Tuning a nanobody against a glutamine amidotransferase domain

The surface this nanobody covered combined a helix, bearing both oily and positively charged side chains, with hydrophobic strands and the loops beside them. It belonged to a glutamine amidotransferase domain-containing protein from a Candidatus Rokubacteria bacterium. All the structures and binding effects here were computed, not measured.

Target sequence: MDKICILDMGSQYTHLIARRIREHGVYSEILPNNISIDELKRHKPIGIILSGGPSSVYEEKSPQLTEDFFTYTKKEKIPVLGICYGLHLIIHQ

Starting nanobody: QVQLQESGGGLVQAGGSLRLSCAASERIRGLLITGWFRQAPGREREFLAQIDSDEGYTYYAESVKDRTTISRDNAKNTVYLEMNNLNADDTGIYFCAANVLRVRPRLTAEIYWGQGTQVTVSS

In silico complex, binder last:
């Protein structure tokens, strides 16, 4: 069954995102931002959403991803999308 | 293609107020979060406020929350920013942006930016 994993990076919209995905008949699960890669693999995600709040982007203590996160997602060709956090991430990029 | 158009900028007296509009060229389908940003010359773009089109949850940057209101009119595809007690530091270009999550037919996330509207605060 197709699953979208939502990494909670401190967004007030995380539950709304999960609900909207389920309304389209897609299973979703909210996971901590520091989840180990071994645990993330067990979820077998077809996509990953980074759900972060605006203020977390500008602080040096912003939520971080596990070290090999992008190595894993690139190797498995799993799309990674930014929501809420994406407004601030695009400004920083 | 969706386009965002800001309006309501111009010259404002210090201590005054402004009301900006962000109108989308058509209804944006999906989970839509619209934010307002501003940029003074030589500075990085600064987040001000955001609102979702679904539940209407608002979020404000701490530096402006005491004098700023974001609101929406879904029937007009428009989001508004009102800011009171303006000062010279509020001078800059104000941008709206729409961040849209769509689940079907494919999971996508997109961002649309307006062209910006100039606000100049005079003493």
């Amino acid at each position: 069954m197709d699953k979208i994993c939502i990494l909670d990076m401190g967004s007030q919209y995380t539950h709304l995102i999960a609900r909207r995905i389920r309304e389209h008949g897609v299973y979703s699960e909210i996971l901590p931002n520091n989840i180990s890669i071994d645990e993330l693999k067990r979820h077998k995600p077809i996509g990953i959403i980074l759900s972060g709040g605006p203020s977390s982007v500008y602080e040096e203590k912003s939520p971080q991803l596990t070290e090999d996160f992008f190595t894993y997602t690139k190797k498995e060709k799993i799309p990674v999308l930014g929501i809420c956090y994406g407004l601030h991430l695009i400004i920083h990029q | 293609q969706v386009q965002l158009q800001e309006s309501g900028g111009g010259l404002v007296q210090a201590g005054g107020s402004l009301r900006l509009s962000c109108a989308a060229s058509e209804r944006i389908r999906g989970l839509l979060i619209t934010g307002w940003f501003r940029q003074a010359p030589g500075r990085e773009r600064e987040f001000l406020a955001q609102i979702d089109s679904d539940e209407g949850y608002t979020y404000y940057a701490e530096s402006v929350k005491d004098r700023t209101t974001i609101s929406r009119d879904n029937a007009k595809n428009t989001v508004y920013l009102e800011m009171n007690n303006l000062n010279a530091d509020d001078t800059g270009i104000y941008f709206c942006a729409a961040n849209v999550l769509r689940v079907r037919p494919r999971l996508t996330a997109e961002i649309y930016w307006g062209q910006g509207t100039q606000v100049t605060v005079s003493s």

Residues are numbered sequentially along each chain, without an antibody numbering scheme. Initially, the nanobody's CDR1 and CDR2 loops lay around the target's Tyr13 and the helix carrying Leu16, Arg19 and Arg20, while CDR3 reached the strand residues Ile4, Ile49 and Leu81. Each step mutated the baseline, the best design up to that point.

The first step put phenylalanine in place of Tyr57 in CDR2, with asparagine in place of Val103 and isoleucine in place of Leu107 in CDR3. Tyr57 had packed and hydrogen-bonded with the target's Tyr13, Val103 had met its Ile21 and His24, and Leu107 its Ile4, Ile49 and Leu81. Predicted affinity decreased sharply. No reliable pose emerged, and the blame could not be divided among the mutations.

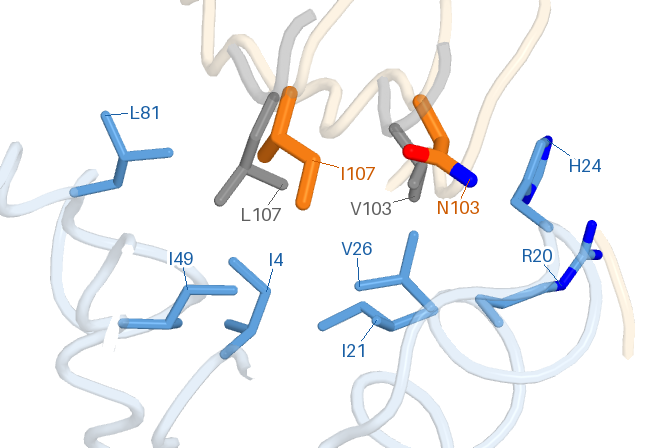
Isoleucine at 107 and asparagine at 103, overlaid on the earlier pose near target Ile4, Ile21, His24 and Leu81, with old side chains gray, new ones orange and target residues blue. Dashes in these pictures mark polar contacts in a single prediction; the text follows the consensus of the predictions, so the two can differ.

Next came leucine in place of Asp54, a CDR2 residue that formed a salt bridge with the target's Arg20. The variant was less likely to bind, by the model. Its placement was uncertain, but leucine cannot pair with a positive charge, which probably mattered beside this helix.

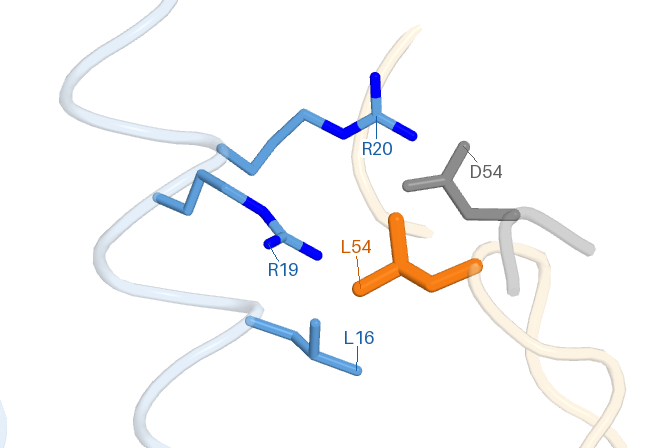
Leucine in place of Asp54, with target Leu16, Arg19 and Arg20.

Its neighbour Glu55 made a salt bridge with the target's Arg19, and the third step tried aspartate there. The predicted effect was negative, with no dependable pose. Aspartate keeps the charge but is one carbon shorter, so it may have lacked the reach.

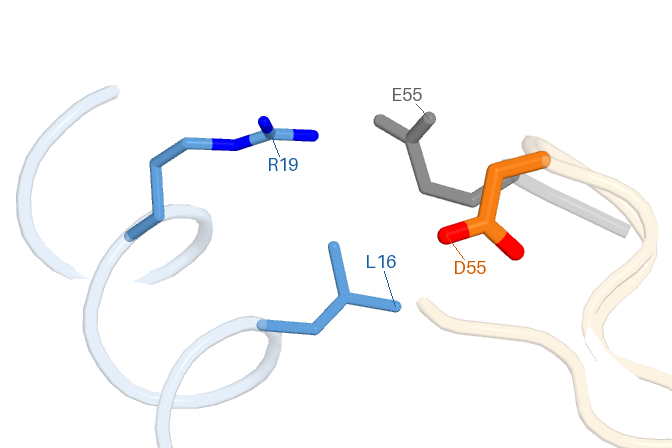
Aspartate in place of Glu55, overlaid on the earlier pose beside target Leu16 and Arg19.

Asparagine in place of Leu107 changed the side chain resting on the target's Ile4, Ile49 and Leu81. This brought a large decrease in predicted affinity, and the complex could not be modelled with confidence. A polar amide is costly to bury among hydrocarbon side chains, a likely explanation.

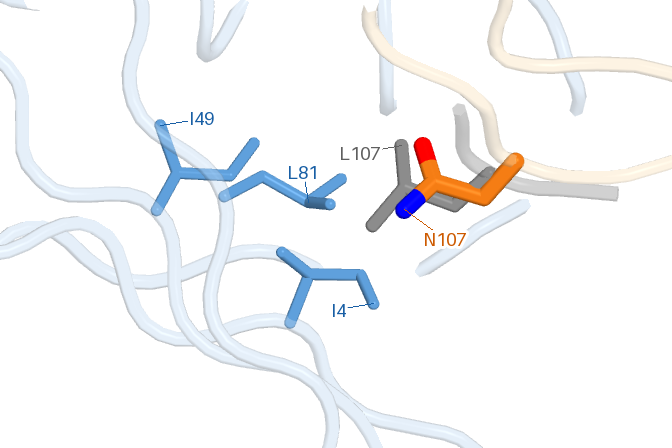
Asparagine in place of Leu107, overlaid on the earlier pose among target Ile4, Ile49 and Leu81.

In CDR1, Ile33 lay against the target's Tyr13 and Cys84. With leucine in its place, predicted affinity increased greatly, and this became the baseline. The pose shifted: Leu33 met the target's Tyr85 and Leu87, while the nanobody's Arg27 and Arg29 picked up the target's Glu23. Leucine branches farther from the backbone than isoleucine, which may have let the loop sit differently.

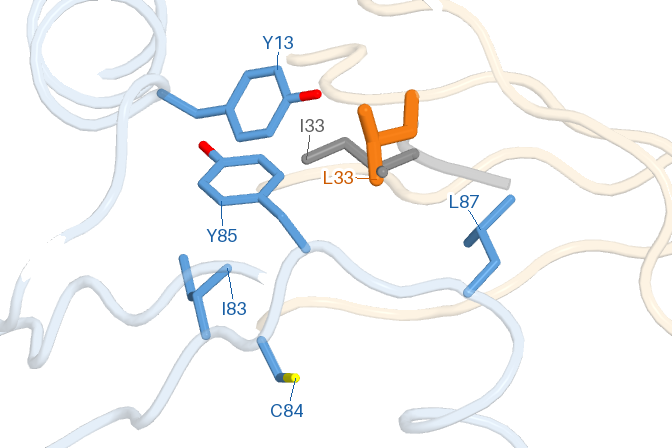
Leucine in place of Ile33, with target Tyr13, Cys84, Tyr85 and Leu87.

Arg29 in CDR1 now hydrogen-bonded to the backbone of the target's Glu23 and leaned on its His24. Leucine in place of Arg29 left predicted affinity essentially unchanged, and the baseline stayed. Leucine packed against both target residues, suggesting that the hydrogen bond was dispensable.

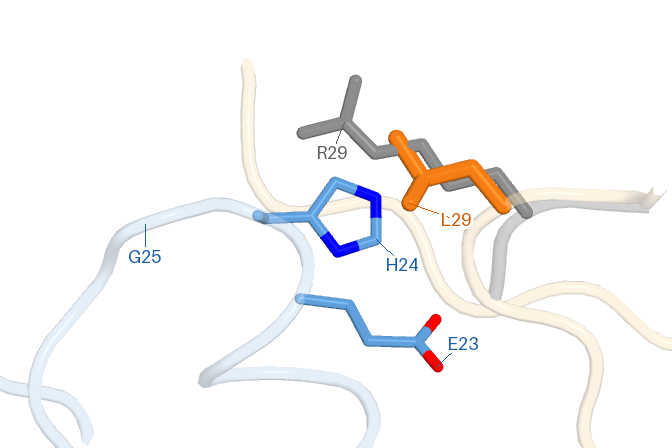
Leucine in place of Arg29, beside target Glu23 and His24.

The following step combined isoleucine in place of that same Arg29 with two CDR3 mutations: glycine in place of Asn99, which touched the target's Leu87, and glutamine in place of Leu101, which touched its Arg20. By the model, this design was much less likely to bind. It had no trustworthy pose. Glycine could have loosened the loop and glutamine weakened its packing, but neither was tested alone.

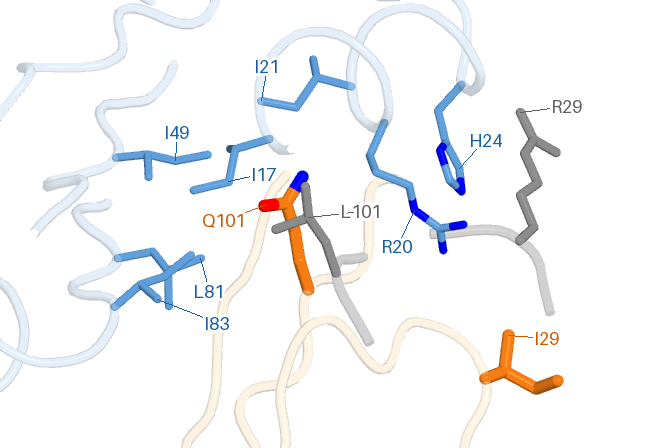
Glutamine at 101 and isoleucine at 29, with target Arg20, Ile21, His24 and Ile49.

Then came tyrosine in place of Asn99, again at the contact with the target's Leu87. The predicted effect was positive, and the mutation was carried forward. Tyr99 covered the target's Ile90 as well as Leu87, and the nanobody's Leu101 and Leu107 gained contacts with the strands. A broad ring probably suited this oily patch better than a small amide.

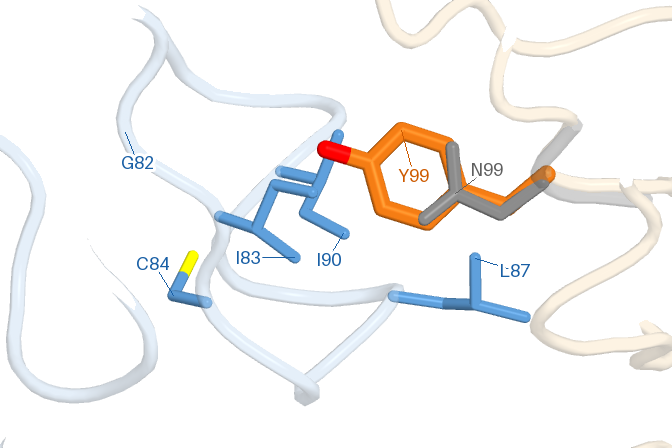
Tyrosine in place of Asn99, with target Leu87 and Ile90.

Isoleucine in place of Leu33 restored the original residue where leucine packed on the target's Tyr85 and Leu87. Predicted affinity decreased steeply and the pose became uncertain. Because the two residues are isomers, the preference at this position seemed to be about shape.

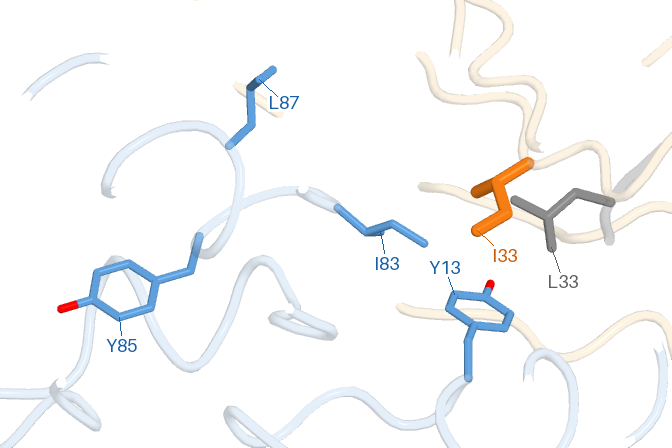
Isoleucine in place of Leu33, with target Tyr13, Tyr85 and Leu87.

Ser53 in CDR2 hydrogen-bonded to the target's Arg20 through both its backbone and its side chain. Valine in its place made the nanobody less likely to bind, by the model, despite new hydrogen bonds elsewhere. Val53 only grazed the target's Leu16 and Arg20, so losing the serine hydroxyl was a plausible cause.

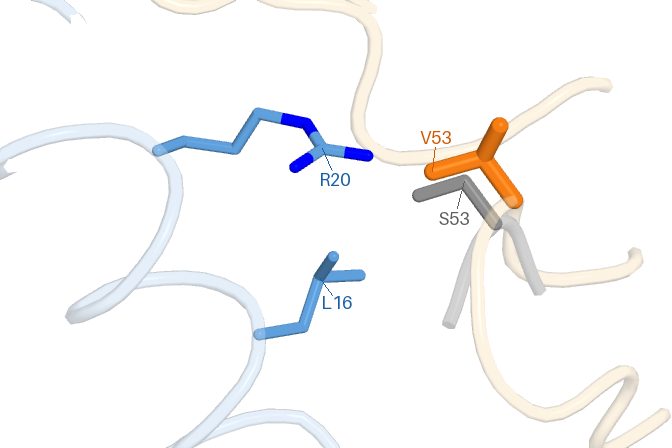
Valine in place of Ser53, near target Leu16 and Arg20.

Three mutations then came together: leucine in place of Arg29, isoleucine in place of Tyr99 and lysine in place of Arg102. The old residues had touched, respectively, the target's Glu23 and His24, its Leu87 and Ile90, and, only faintly, its His24. Predicted affinity increased, and all three entered the baseline. Ile99 packed on the target's Leu87 and Leu89, while Leu29 and Lys102 held no lasting contact. The nanobody's Gln50 also gained a hydrogen bond to the backbone of target Gly86. A better fit around Leu87 may have helped, though no single mutation could be credited.

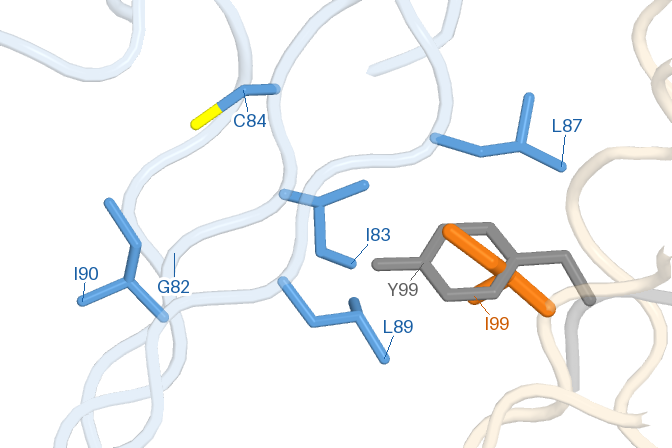
Isoleucine in place of Tyr99, with target Leu87, Leu89 and Ile90.

Arginine in place of Ser53 revisited the hydrogen bond to the target's Arg20. The predicted effect was negative. Arg53 found a salt bridge with the target's Glu23, but also brought its positive charge close to Arg20. Like valine, it gave up serine's hydrogen bond, and repulsion probably added to the cost.

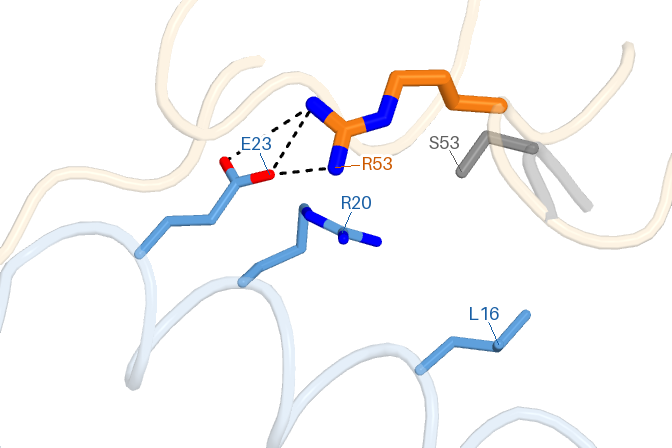
Arginine in place of Ser53, with target Leu16, Arg20 and Glu23.

Another step put methionine in place of Thr34 in CDR1, with tyrosine in place of Gln50 and leucine in place of Thr58 in CDR2. The threonines had merely brushed the target's Leu87 and Gln12, respectively. Gln50 had packed on its Tyr85 and Leu87 and hydrogen-bonded to the backbone of Gly86 and Leu87. Predicted affinity decreased markedly. Tyr50 scarcely reached the target's Leu89, and the other two made no stable contact. The lost glutamine bonds were a reasonable suspect, though the mutations were not separated.

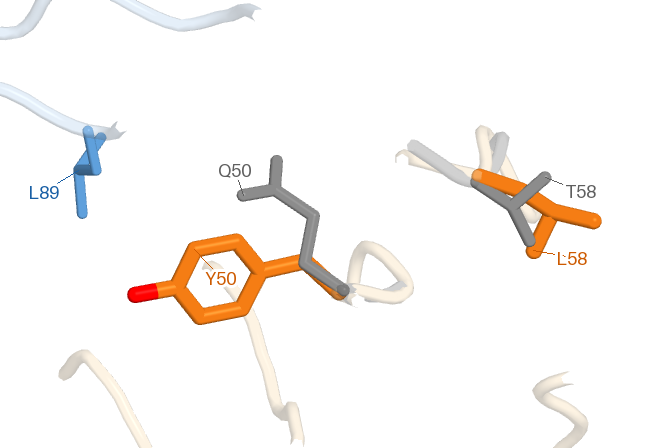
Tyrosine at 50 and leucine at 58 near target Leu89, with the old binder overlaid on the new pose.

By now Leu107 nestled among the target's Ile4, Gly47, Ile48, Ile49, Pro79 and Leu81. Isoleucine in its place, this time alone, had a strongly negative predicted effect. Ile107 kept those neighbours except Pro79, but the nanobody's Gln50 lost its contacts with target Tyr85 and Gly86. The local change hardly explained so large a drop; the different branching may have disturbed how the whole nanobody sat.

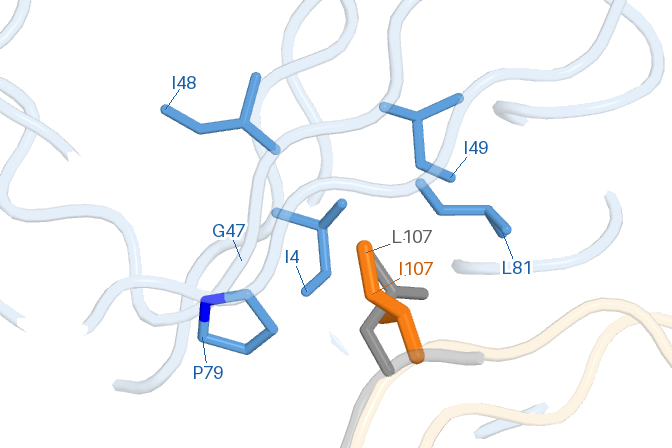
Isoleucine in place of Leu107, with target Ile4, Ile49, Pro79 and Leu81.

Valine in place of Gln50 altered the residue that engaged the target from Tyr85 to Leu87. The model rated this variant far less likely to bind. Val50 still touched Leu87 but could not hydrogen-bond to the target's backbone. As with tyrosine, the result suggested that this site needed glutamine's amide as well as its packing.

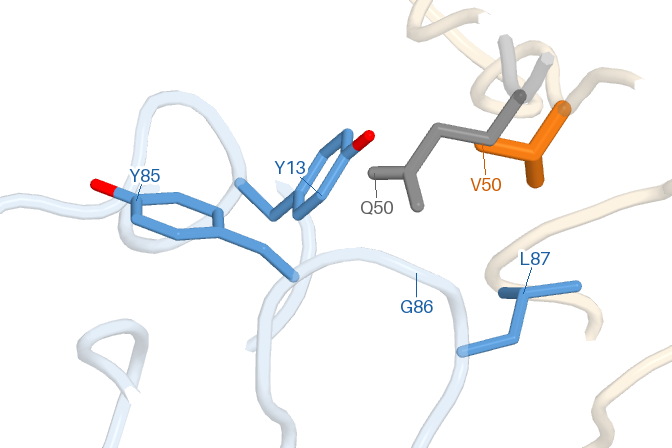
Valine in place of Gln50, with target Tyr85, Gly86 and Leu87.

In CDR3, Arg106 rested on the target's Pro79 and hydrogen-bonded to the backbone of its Lys77 and Gln93. Valine in its place had a roughly neutral predicted effect, so arginine stayed. Val106 packed on Pro79 and Gln93, and the nanobody's Leu107 gained a backbone hydrogen bond to Gln93, perhaps offsetting the loss.

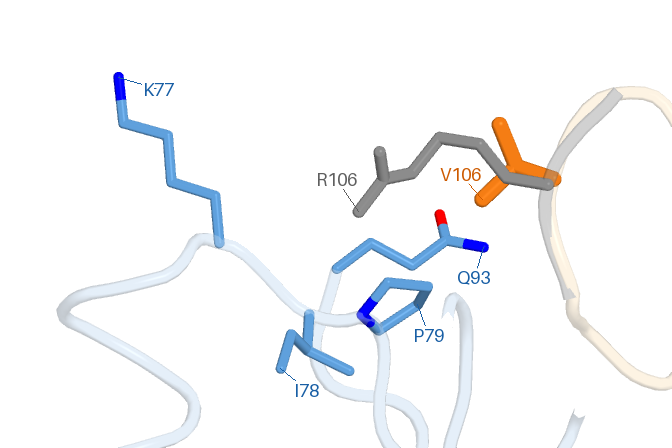
Valine in place of Arg106, with target Lys77, Pro79 and Gln93.

Aspartate in place of Glu55 was then tried on the current baseline, where glutamate still paired with the target's Arg19. Predicted affinity decreased. Asp55 made no persistent contact, and the nanobody's Asp54 lost its salt bridge to target Arg20, again suggesting that the shorter acid fell short.

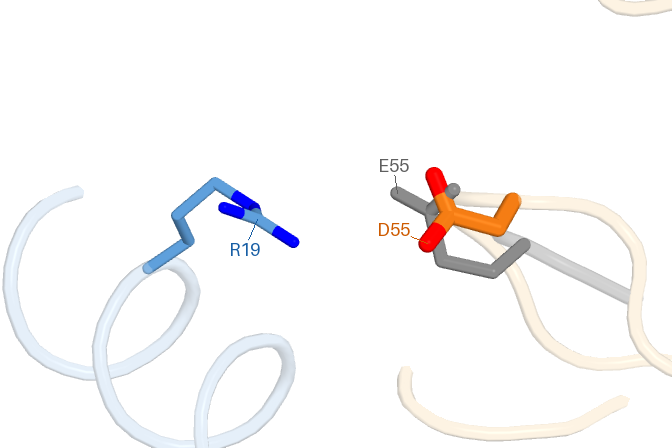
Aspartate in place of Glu55, near target Arg19.

The best design overall carried leucine in place of Arg29, leucine in place of Ile33, isoleucine in place of Asn99 and lysine in place of Arg102. Its interface was modelled with confidence, and its predicted affinity was far above that of the start.

Final nanobody: QVQLQESGGGLVQAGGSLRLSCAASERILGLLLTGWFRQAPGREREFLAQIDSDEGYTYYAESVKDRTTISRDNAKNTVYLEMNNLNADDTGIYFCAAIVLKVRPRLTAEIYWGQGTQVTVSS

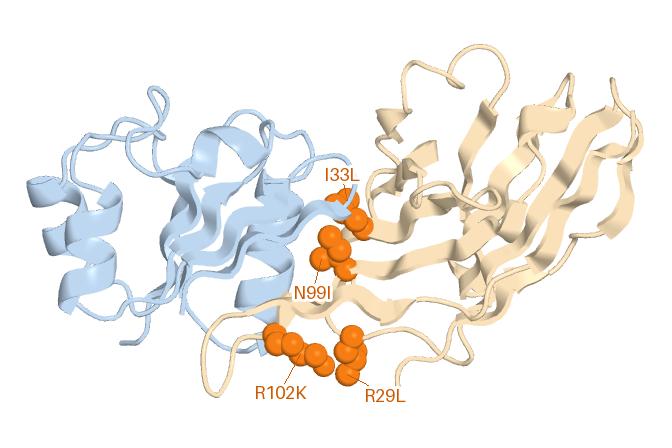
The whole final complex, with the target pale blue, the nanobody pale orange and side chains that differ from the start as orange spheres.

Against this target's hydrophobic surface, the predictions favored carefully shaped oily side chains: leucine at nanobody position 107 against Ile4, Ile49 and Leu81, leucine at 33 against Tyr13 and Leu87, and isoleucine or tyrosine at 99 beside Leu87. They also favored glutamine at 50 to bond with the target's backbone at Gly86 and Leu87. Facing the target's Arg19 and Arg20, they preferred serine at 53, aspartate at 54 and the longer glutamate at 55. Nanobody positions 29 and 106 were more forgiving. The changes to avoid, by the model, were isoleucine at 33 or 107, a polar amide at 107, a positive charge beside the target's Arg20, and hydrophobic replacements for the polar residues at 50, 53 and 54.